# Side-chain replacements in a minibinder against uroporphyrinogen-III synthase

Target, uroporphyrinogen-III synthase from Thalassobacillus: MGALTGRNILVTRAQSQAASLSEKIMQAGGTPIEVPLLHFALRNNQENKHYVEQLHEYAWIFFTSSNGVRFFFKLWDKKARAWPEQLKVGAVGEKTEKMLLKYGVSADFVPSTYTAEVMADEFLKNYNNPGPLLLVRGNRSRDVLPEAMKGHVFFQSMTVYDTLLAKDHSPLIKTLENLEIDAYTFTSPSTVEAFVRLCDKHTAFYKFLSVPCVCIGPTTEEKAKQEGFLNILMSEQSYTIEGMTELMECYFREKG

Starting minibinder, 63 residues: MTALQKYYKLVEALFDGLDDIPVPEGIKEMNKLADEVEKETGDEELAKTLKKNAEKVKKELKQ

Predicted structure:
């Protein structure tokens, strides 16, 4: 029998990444309860309509993630507008490049690394006076590339999606009310914050904080401490899903 | 911020699934940061552990 037999473990990761942790929990005999706390919402506003209408004014469009591609093309109506012939395309990462191909767009520049200084240096080395650049991003995208490009390239940032808390009637509250959760798993400070914001007005909130939580790393652990979780598990030696699972196995084996 | 602190934040960002870090590129950066940790601390065994951790993260995120 696995060490997590009979244990309900909350999995709070985004759906695209939840499978690996859930599989490890199941392999240990536990029951993963998947409750995504955040979702992506299209930002369909006048500013973005303007960027789409003016796309022909740009020499470059840059995509730093597959989400940026997906949401940009929710705004782009190929029936209404032809893709500008002069527009060159930058794609950060193979997943982003593959997503663009699903929409019939080939990348002209794919940097060798994610490090912003290296990306900026590679771009500027290959393209002299590149002209106006439109950077497609989400509201929580890191500013590393904009910071590295500032003063070297004329660019504007187009935020095409927002990362938001789950809507009202959150599955989280129903889960916490209807199931005895033996442990929470947190893979980022954002998931800790989302958990608290979704349930901190609930009358049992402080009871929820007494349930053990497993944090993937030190900054997630620090956030959990700040939010008042009473029982926090975190490995100093391994920042992996395997390490989180091993911590839970050890913890529940000792608790019976 | 030390190289070790940058390493922690990068791992968490990779598992977050909410940002713009492509996984293969993130793994390359983890290995670079492990080398920087060795330069900053002189701790070869820690750097080896961090590189082994990066390989595990790579496998976990490929699914």

The site consisted largely of target loops and adjoining helix ends. Binder helices 1 and 3 lay against target I216–T220 and Y239–E242, while the loop after helix 1 and the start of helix 2 reached target F40, S65, Y114 and R142. All structures and effects on binding were computed, not measured. Each design was compared with its parent sequence, the best one up to that point.

## 1. K56R and E60V

In helix 3, K56 grazed target T240 and E242, while E60 hydrogen-bonded to the backbone of target I241 and E242. Modeling suggested that, upon both replacements, the binder lost much of its affinity. No reliable pose emerged. Valine cannot accept glutamate's hydrogen bonds, a plausible cause, although K56R may have contributed.

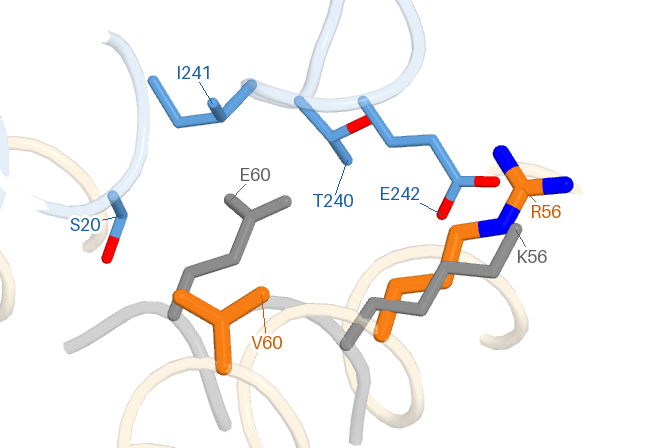
E60V and K56R near target T240, I241 and E242, with old side chains gray, new ones orange and target residues blue. In every panel, a dashed line is a polar contact in that particular model; only those that persist from model to model count as bonds in the text.

## 2. E12L, I21V and E25L

E12 in helix 1 hydrogen-bonded to target T219 and T220. Loop residue I21 rested on target Y114 and R142, and E25 in helix 2 on target T113 and Y114. The sequence containing these replacements was predicted to bind more loosely. Its placement was uncertain, perhaps because leucine could not reproduce the hydrogen bonds of E12.

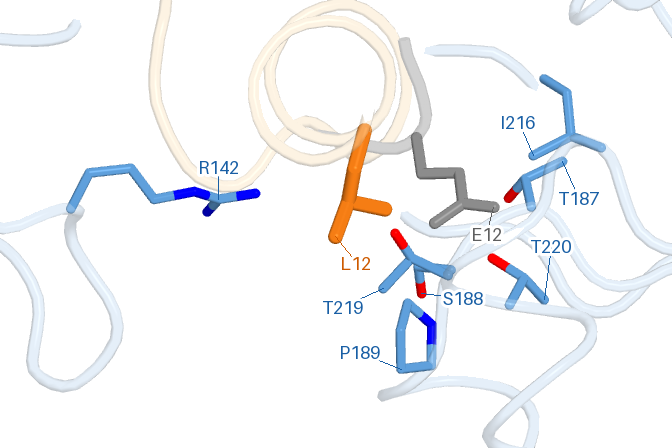
E12L beside target I216, T219 and T220.

## 3. Y7L and F15S

In helix 1, Y7 lay against target Y239, and F15 against target I216, T240 and I241. In short, the prediction was worse binding. The binder had no well-defined position. Serine may have been too short to reach the surface F15 had covered, though its effect was not isolated.

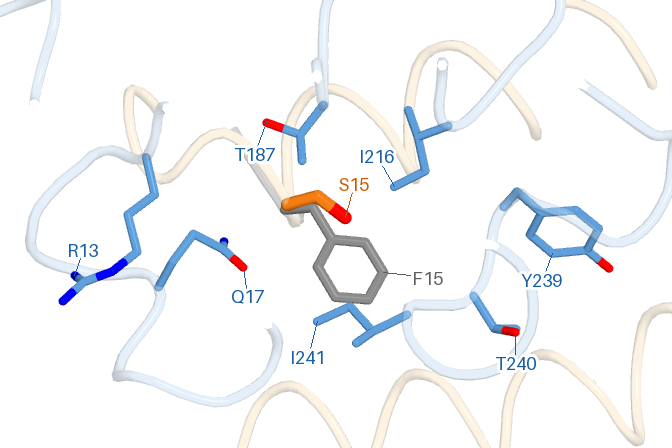
F15S near target I216, T240 and I241.

## 4. D16F and T49S

Loop residue D16 hydrogen-bonded to target S188, and T49 in helix 3 brushed target Q237. Together, the replacements weakened predicted affinity. No dependable complex was obtained; a bulky phenyl ring may have fitted poorly beside the small, polar target serine.

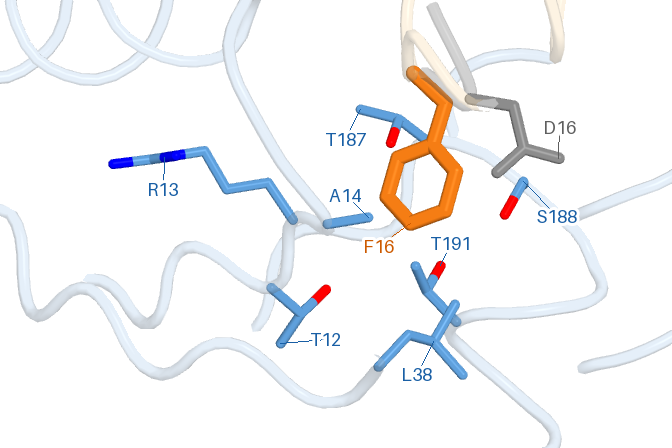
D16F among target R13, T187 and S188.

## 5. K9Q and F15Q

K9 in helix 1 made marginal contact with target T219, while F15 covered target I216, T240 and I241. For modeled binding, the pair was beneficial, and it was carried forward.

Q9 remained peripheral. Q15 still touched target I216, hydrogen-bonded to the backbone of target Y239 and bonded through its own backbone to target R13. Binder N53 moved its hydrogen bond from target Y239 to Q237. Glutamine probably combined sufficient reach with a polar tip suited to exposed backbone, although K9Q could not be discounted.

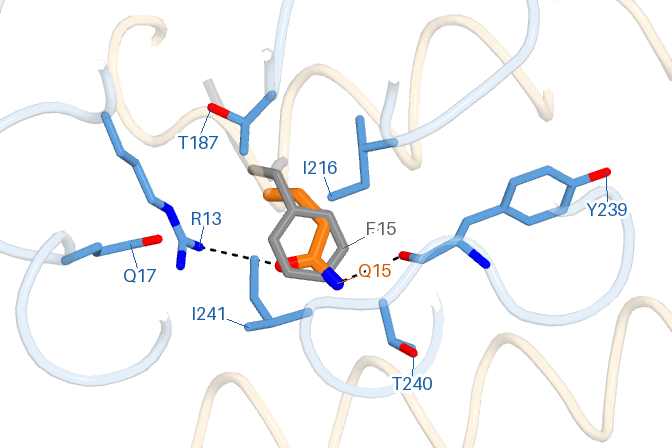
F15Q with target R13, I216 and Y239.

## 6. L18I and E60K

Loop residue L18 leaned on target F40, and E60 bonded to the backbone of target I241 and E242. Modeling indicated a large loss of affinity upon these replacements, with no credible pose. Lysine cannot accept hydrogen bonds from backbone amides, which may have outweighed any attraction to target E242.

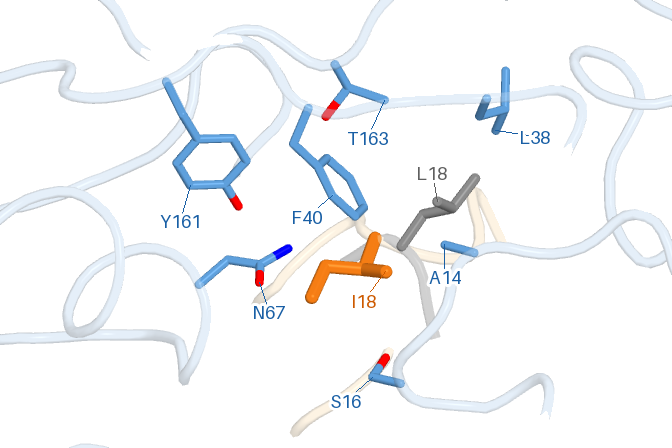
L18I near target L38, F40 and T163.

## 7. Y7V and E25Q

Y7 contacted target Y239, while E25 now only skimmed target G93, E94 and Y114. The resulting sequence was predicted to bind about as tightly, and the parent sequence was retained.

V7 had no steady contact, but binder L50 and N53 settled against target Y239. Q25 hydrogen-bonded to the backbone of target R142 and V144, while binder D16 lost its bond to target S188. Gains and losses apparently balanced.

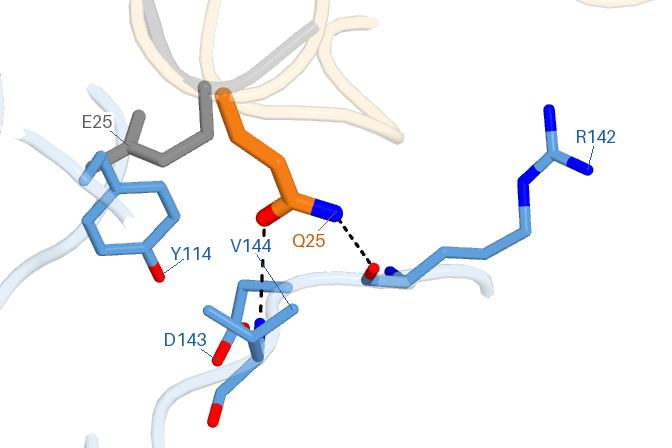
E25Q near target R142, D143 and V144, with the old binder laid onto the new pose.

## 8. E12R and D19E

E12 hydrogen-bonded to the backbone and side chains of target T219 and T220, and loop residue D19 formed a salt bridge with target R142. The forecast, in brief, was far worse binding. The complex could not be modeled with confidence. D19E preserved charge, so the likelier cause was arginine, a donor, taking the place of a hydrogen-bond acceptor.

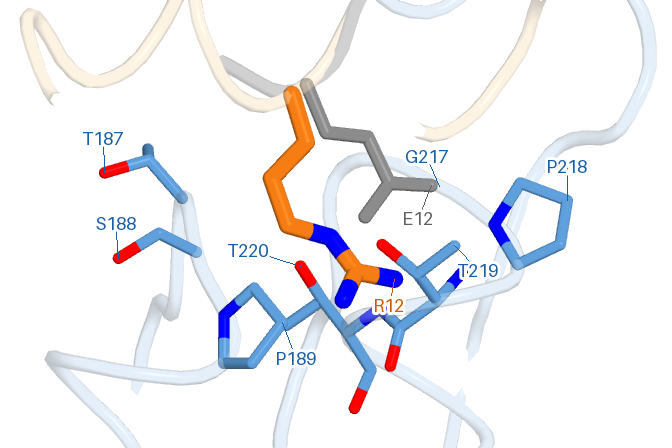
E12R beside target T219 and T220, with the variant laid onto the earlier design's pose.

## 9. L18I and E60N

L18 touched target F40, and E60 engaged the backbone of target I241 and E242. The replacements sharply weakened computed affinity and left the pose unresolved. Asparagine can accept hydrogen bonds, but may have lacked the necessary reach and charge. As in design 6, L18I was not tested separately.

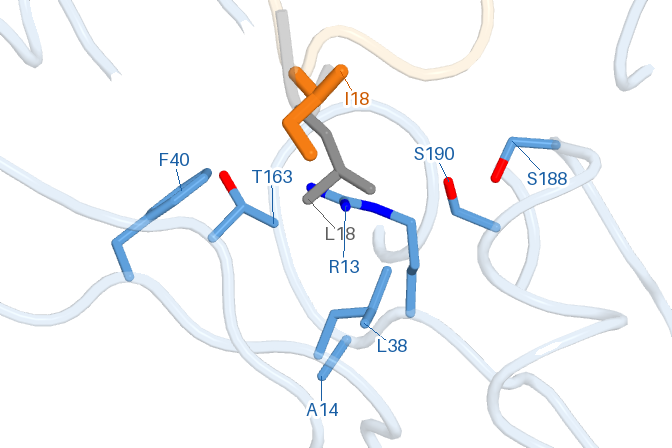
L18I among target L38, F40, T163 and S188.

## 10. D20K and E29L

Loop residue D20 hydrogen-bonded to target S65, S66 and N67, while E29 in helix 2 scarcely reached target T115. For predicted binding, the combination was detrimental.

K20 made a backbone hydrogen bond with target R142 but sat against the likewise positive target R140; L29 had no lasting contact. Loss of the aspartate's bonds, together with charge repulsion, offered a likely explanation.

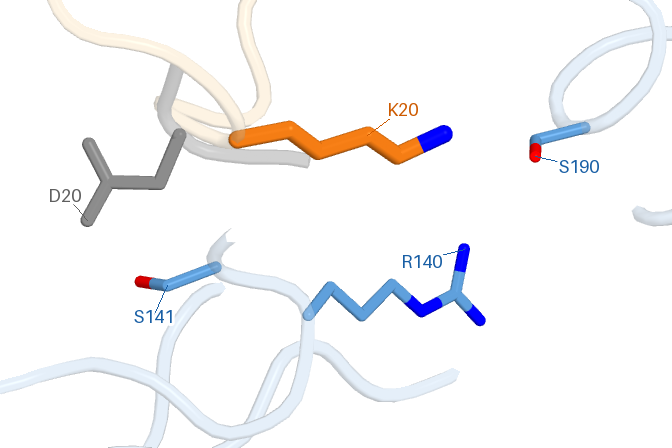
D20K near target R140 and S141, with the old binder laid onto the new pose.

## 11. V11S, L14I and L18I

In helix 1, V11 rested on target Y239 and L14 had no stable target contact; L18 met target F40. Modeling suggested that the binder gained affinity upon these replacements, and all three entered the parent sequence.

I18 nestled against target L38, R140 and T163, whereas S11 only grazed target Y239 and I14 stayed unengaged. Binder N53 regained its bond to target Y239 as binder Y7 withdrew. Isoleucine's branching may have suited its new neighbors, but credit could not be apportioned. The result also pointed to E60 replacement as the liability in designs 6 and 9.

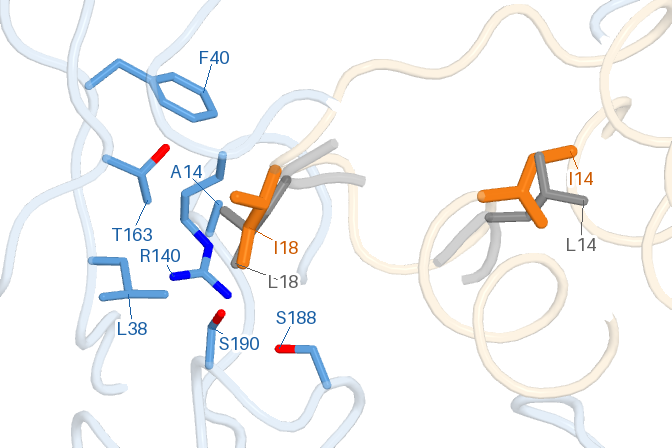
L18I and L14I with target L38, R140 and T163.

## 12. S11D and E25K

S11 lightly touched target Y239. E25 lay on target T113 and Y114, sharing a backbone hydrogen bond with the latter. The sequence containing both replacements was expected to bind far more loosely. No trustworthy pose was available to explain this; burying a charge at position 11 or reversing one at 25 could have been costly.

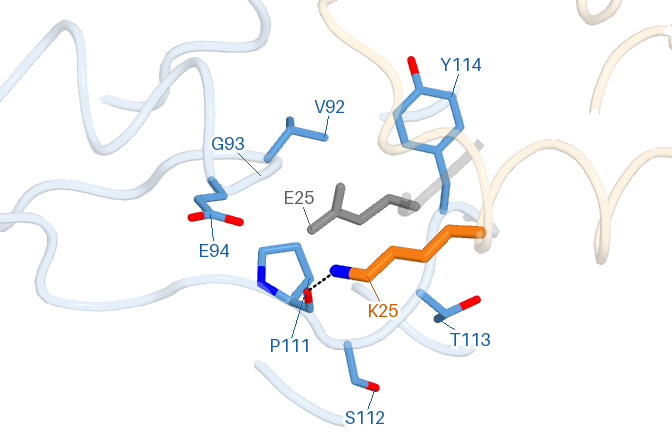
E25K near target E94, T113 and Y114.

## 13. G17D and D19E

In the binder loop, G17 had faint contact with target Q17 and F40, and D19 with target R140–R142. Put briefly, better binding was predicted, and this design became the parent sequence.

D17 pressed against target F40, while E19 lay along target R142 and formed a salt bridge with it. Glutamate's extra methylene probably brought the charges closer, although either replacement could have supplied the gain.

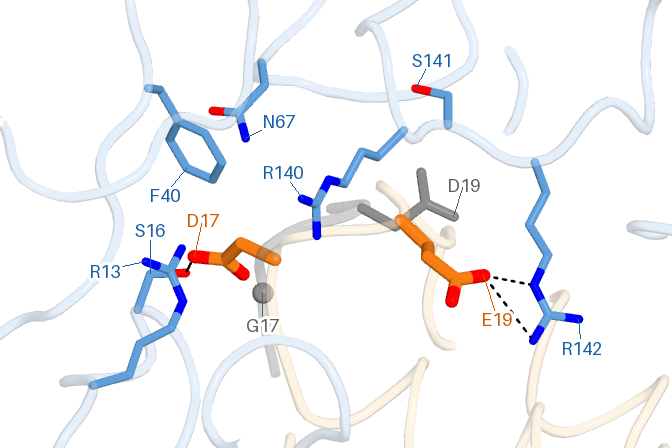
D19E and G17D with target F40, R140 and R142.

## 14. Y8T and I18V

Y8 in helix 1 covered target P218 and Y239, and I18 contacted target L38, R140 and T163. The two replacements greatly weakened predicted affinity.

T8 kept both partners, but V18 no longer reached target L38. The salt bridge from E19 to target R142 also disappeared, as did contacts of binder D17 and E25. Smaller side chains presumably filled the interface less well and loosened neighboring interactions.

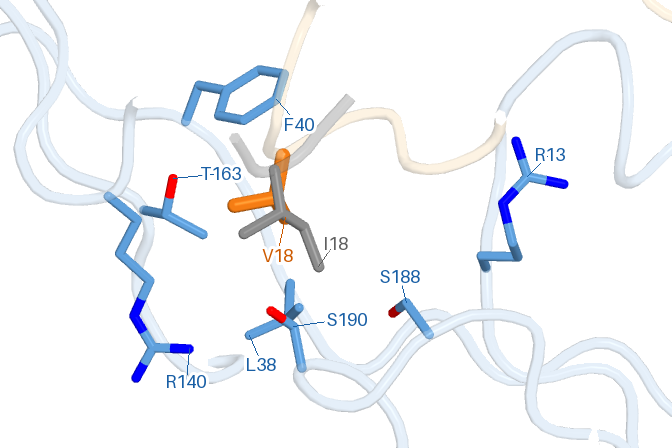
I18V near target L38, R140 and T163.

## 15. D20L and N53V

D20 hydrogen-bonded to target S65 and Y161, and N53 in helix 3 to the backbone of target Y239. For computed binding, these replacements were strongly detrimental. No convincing pose remained, plausibly because nonpolar side chains removed hydrogen bonds at separate parts of the site.

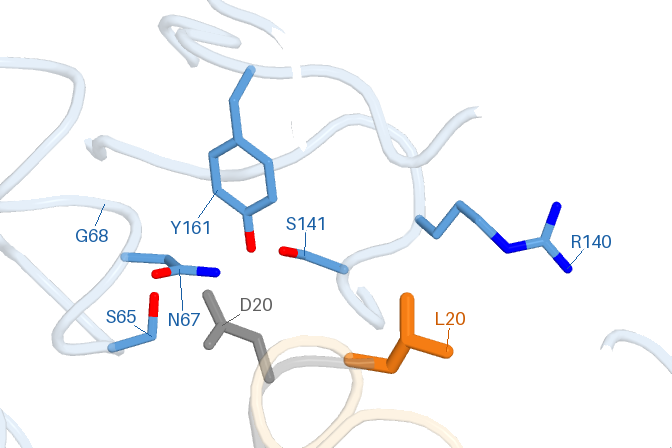
D20L beside target S65, N67 and Y161.

## 16. Y8F and E19P

Y8 rested on target P218 and Y239, and E19 paired with target R142. Modeling suggested that the binder lost affinity upon these replacements.

F8 preserved the tyrosine's contacts, whereas P19 made no persistent ones, and binder D17 and I18 shifted partners. The missing salt bridge and proline's constraint on the loop seemed likelier causes than the missing hydroxyl.

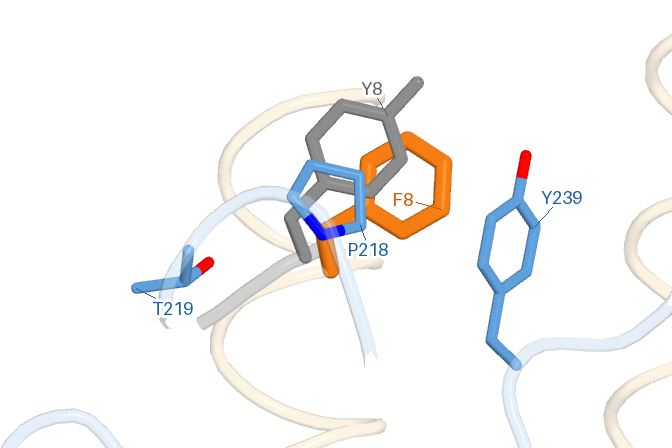
Y8F with target P218, T219 and Y239.

## 17. D16P, I18K and K28L

D16 skimmed target T187 and S188, I18 sat against target L38, R140 and T163, and K28 in helix 2 hydrogen-bonded to the backbone of target S112. The sequence containing all three replacements was predicted to bind more loosely.

The pose shifted. P16 touched target I241 and bonded through its backbone to target R13, K18 instead made a backbone hydrogen bond to target K95, and L28 lost steady contact. These new interactions apparently did not offset the lost loop packing.

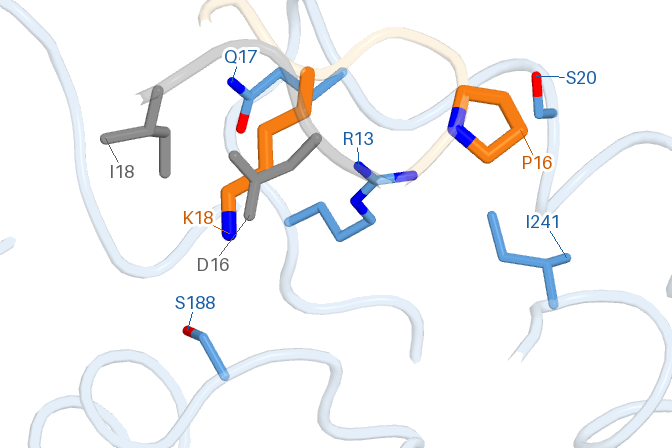
I18K and D16P near target R13, S188 and I241, with the old binder laid onto the new pose.

## Final sequence and target preferences

Design 13 was the best overall: MTALQKYYQLSEAIQDDIEDIPVPEGIKEMNKLADEVEKETGDEELAKTLKKNAEKVKKELKQ

It carried K9Q, V11S, L14I, F15Q, G17D, L18I and D19E. Its interface was modeled with confidence, and its predicted binding was far better than that of the starting design.

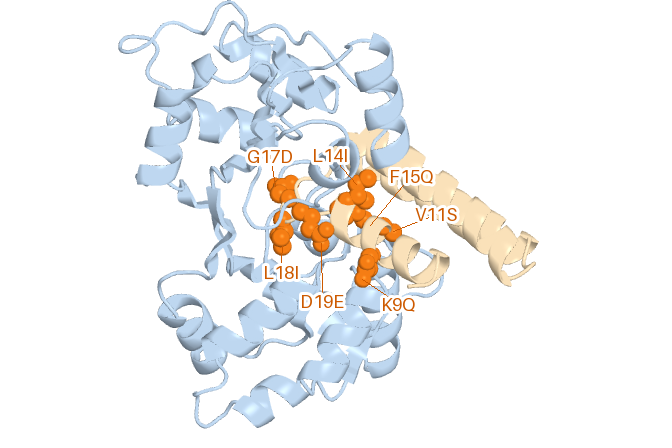
The whole final complex, with the target pale blue, the binder pale orange and side chains that differ from the start as orange spheres.

Because replacements came in groups, preferences at single positions remained inferences. In the binder helices, the predictions favored hydrogen-bonding partners for exposed target backbone: glutamate at 12 for target T219 and T220, glutamate at 60 for target I241 and E242, and glutamine at 15 and asparagine at 53 for target Y239. They also favored an aromatic ring at 8 over target P218 and Y239.

In the binder loop, they favored isoleucine at 18 against target L38 and T163, aspartate at 17 beside target F40, glutamate at 19 for target R142, and aspartate at 20 for target S65 and Y161, with binder I21 and P22 covering target Y114. They disfavored positive charge at binder positions 12, 18, 20 and 60, nonpolar replacements of the hydrogen-bonding anchors, much smaller side chains at 8 or 15, valine at 18, and proline at 16 or 19.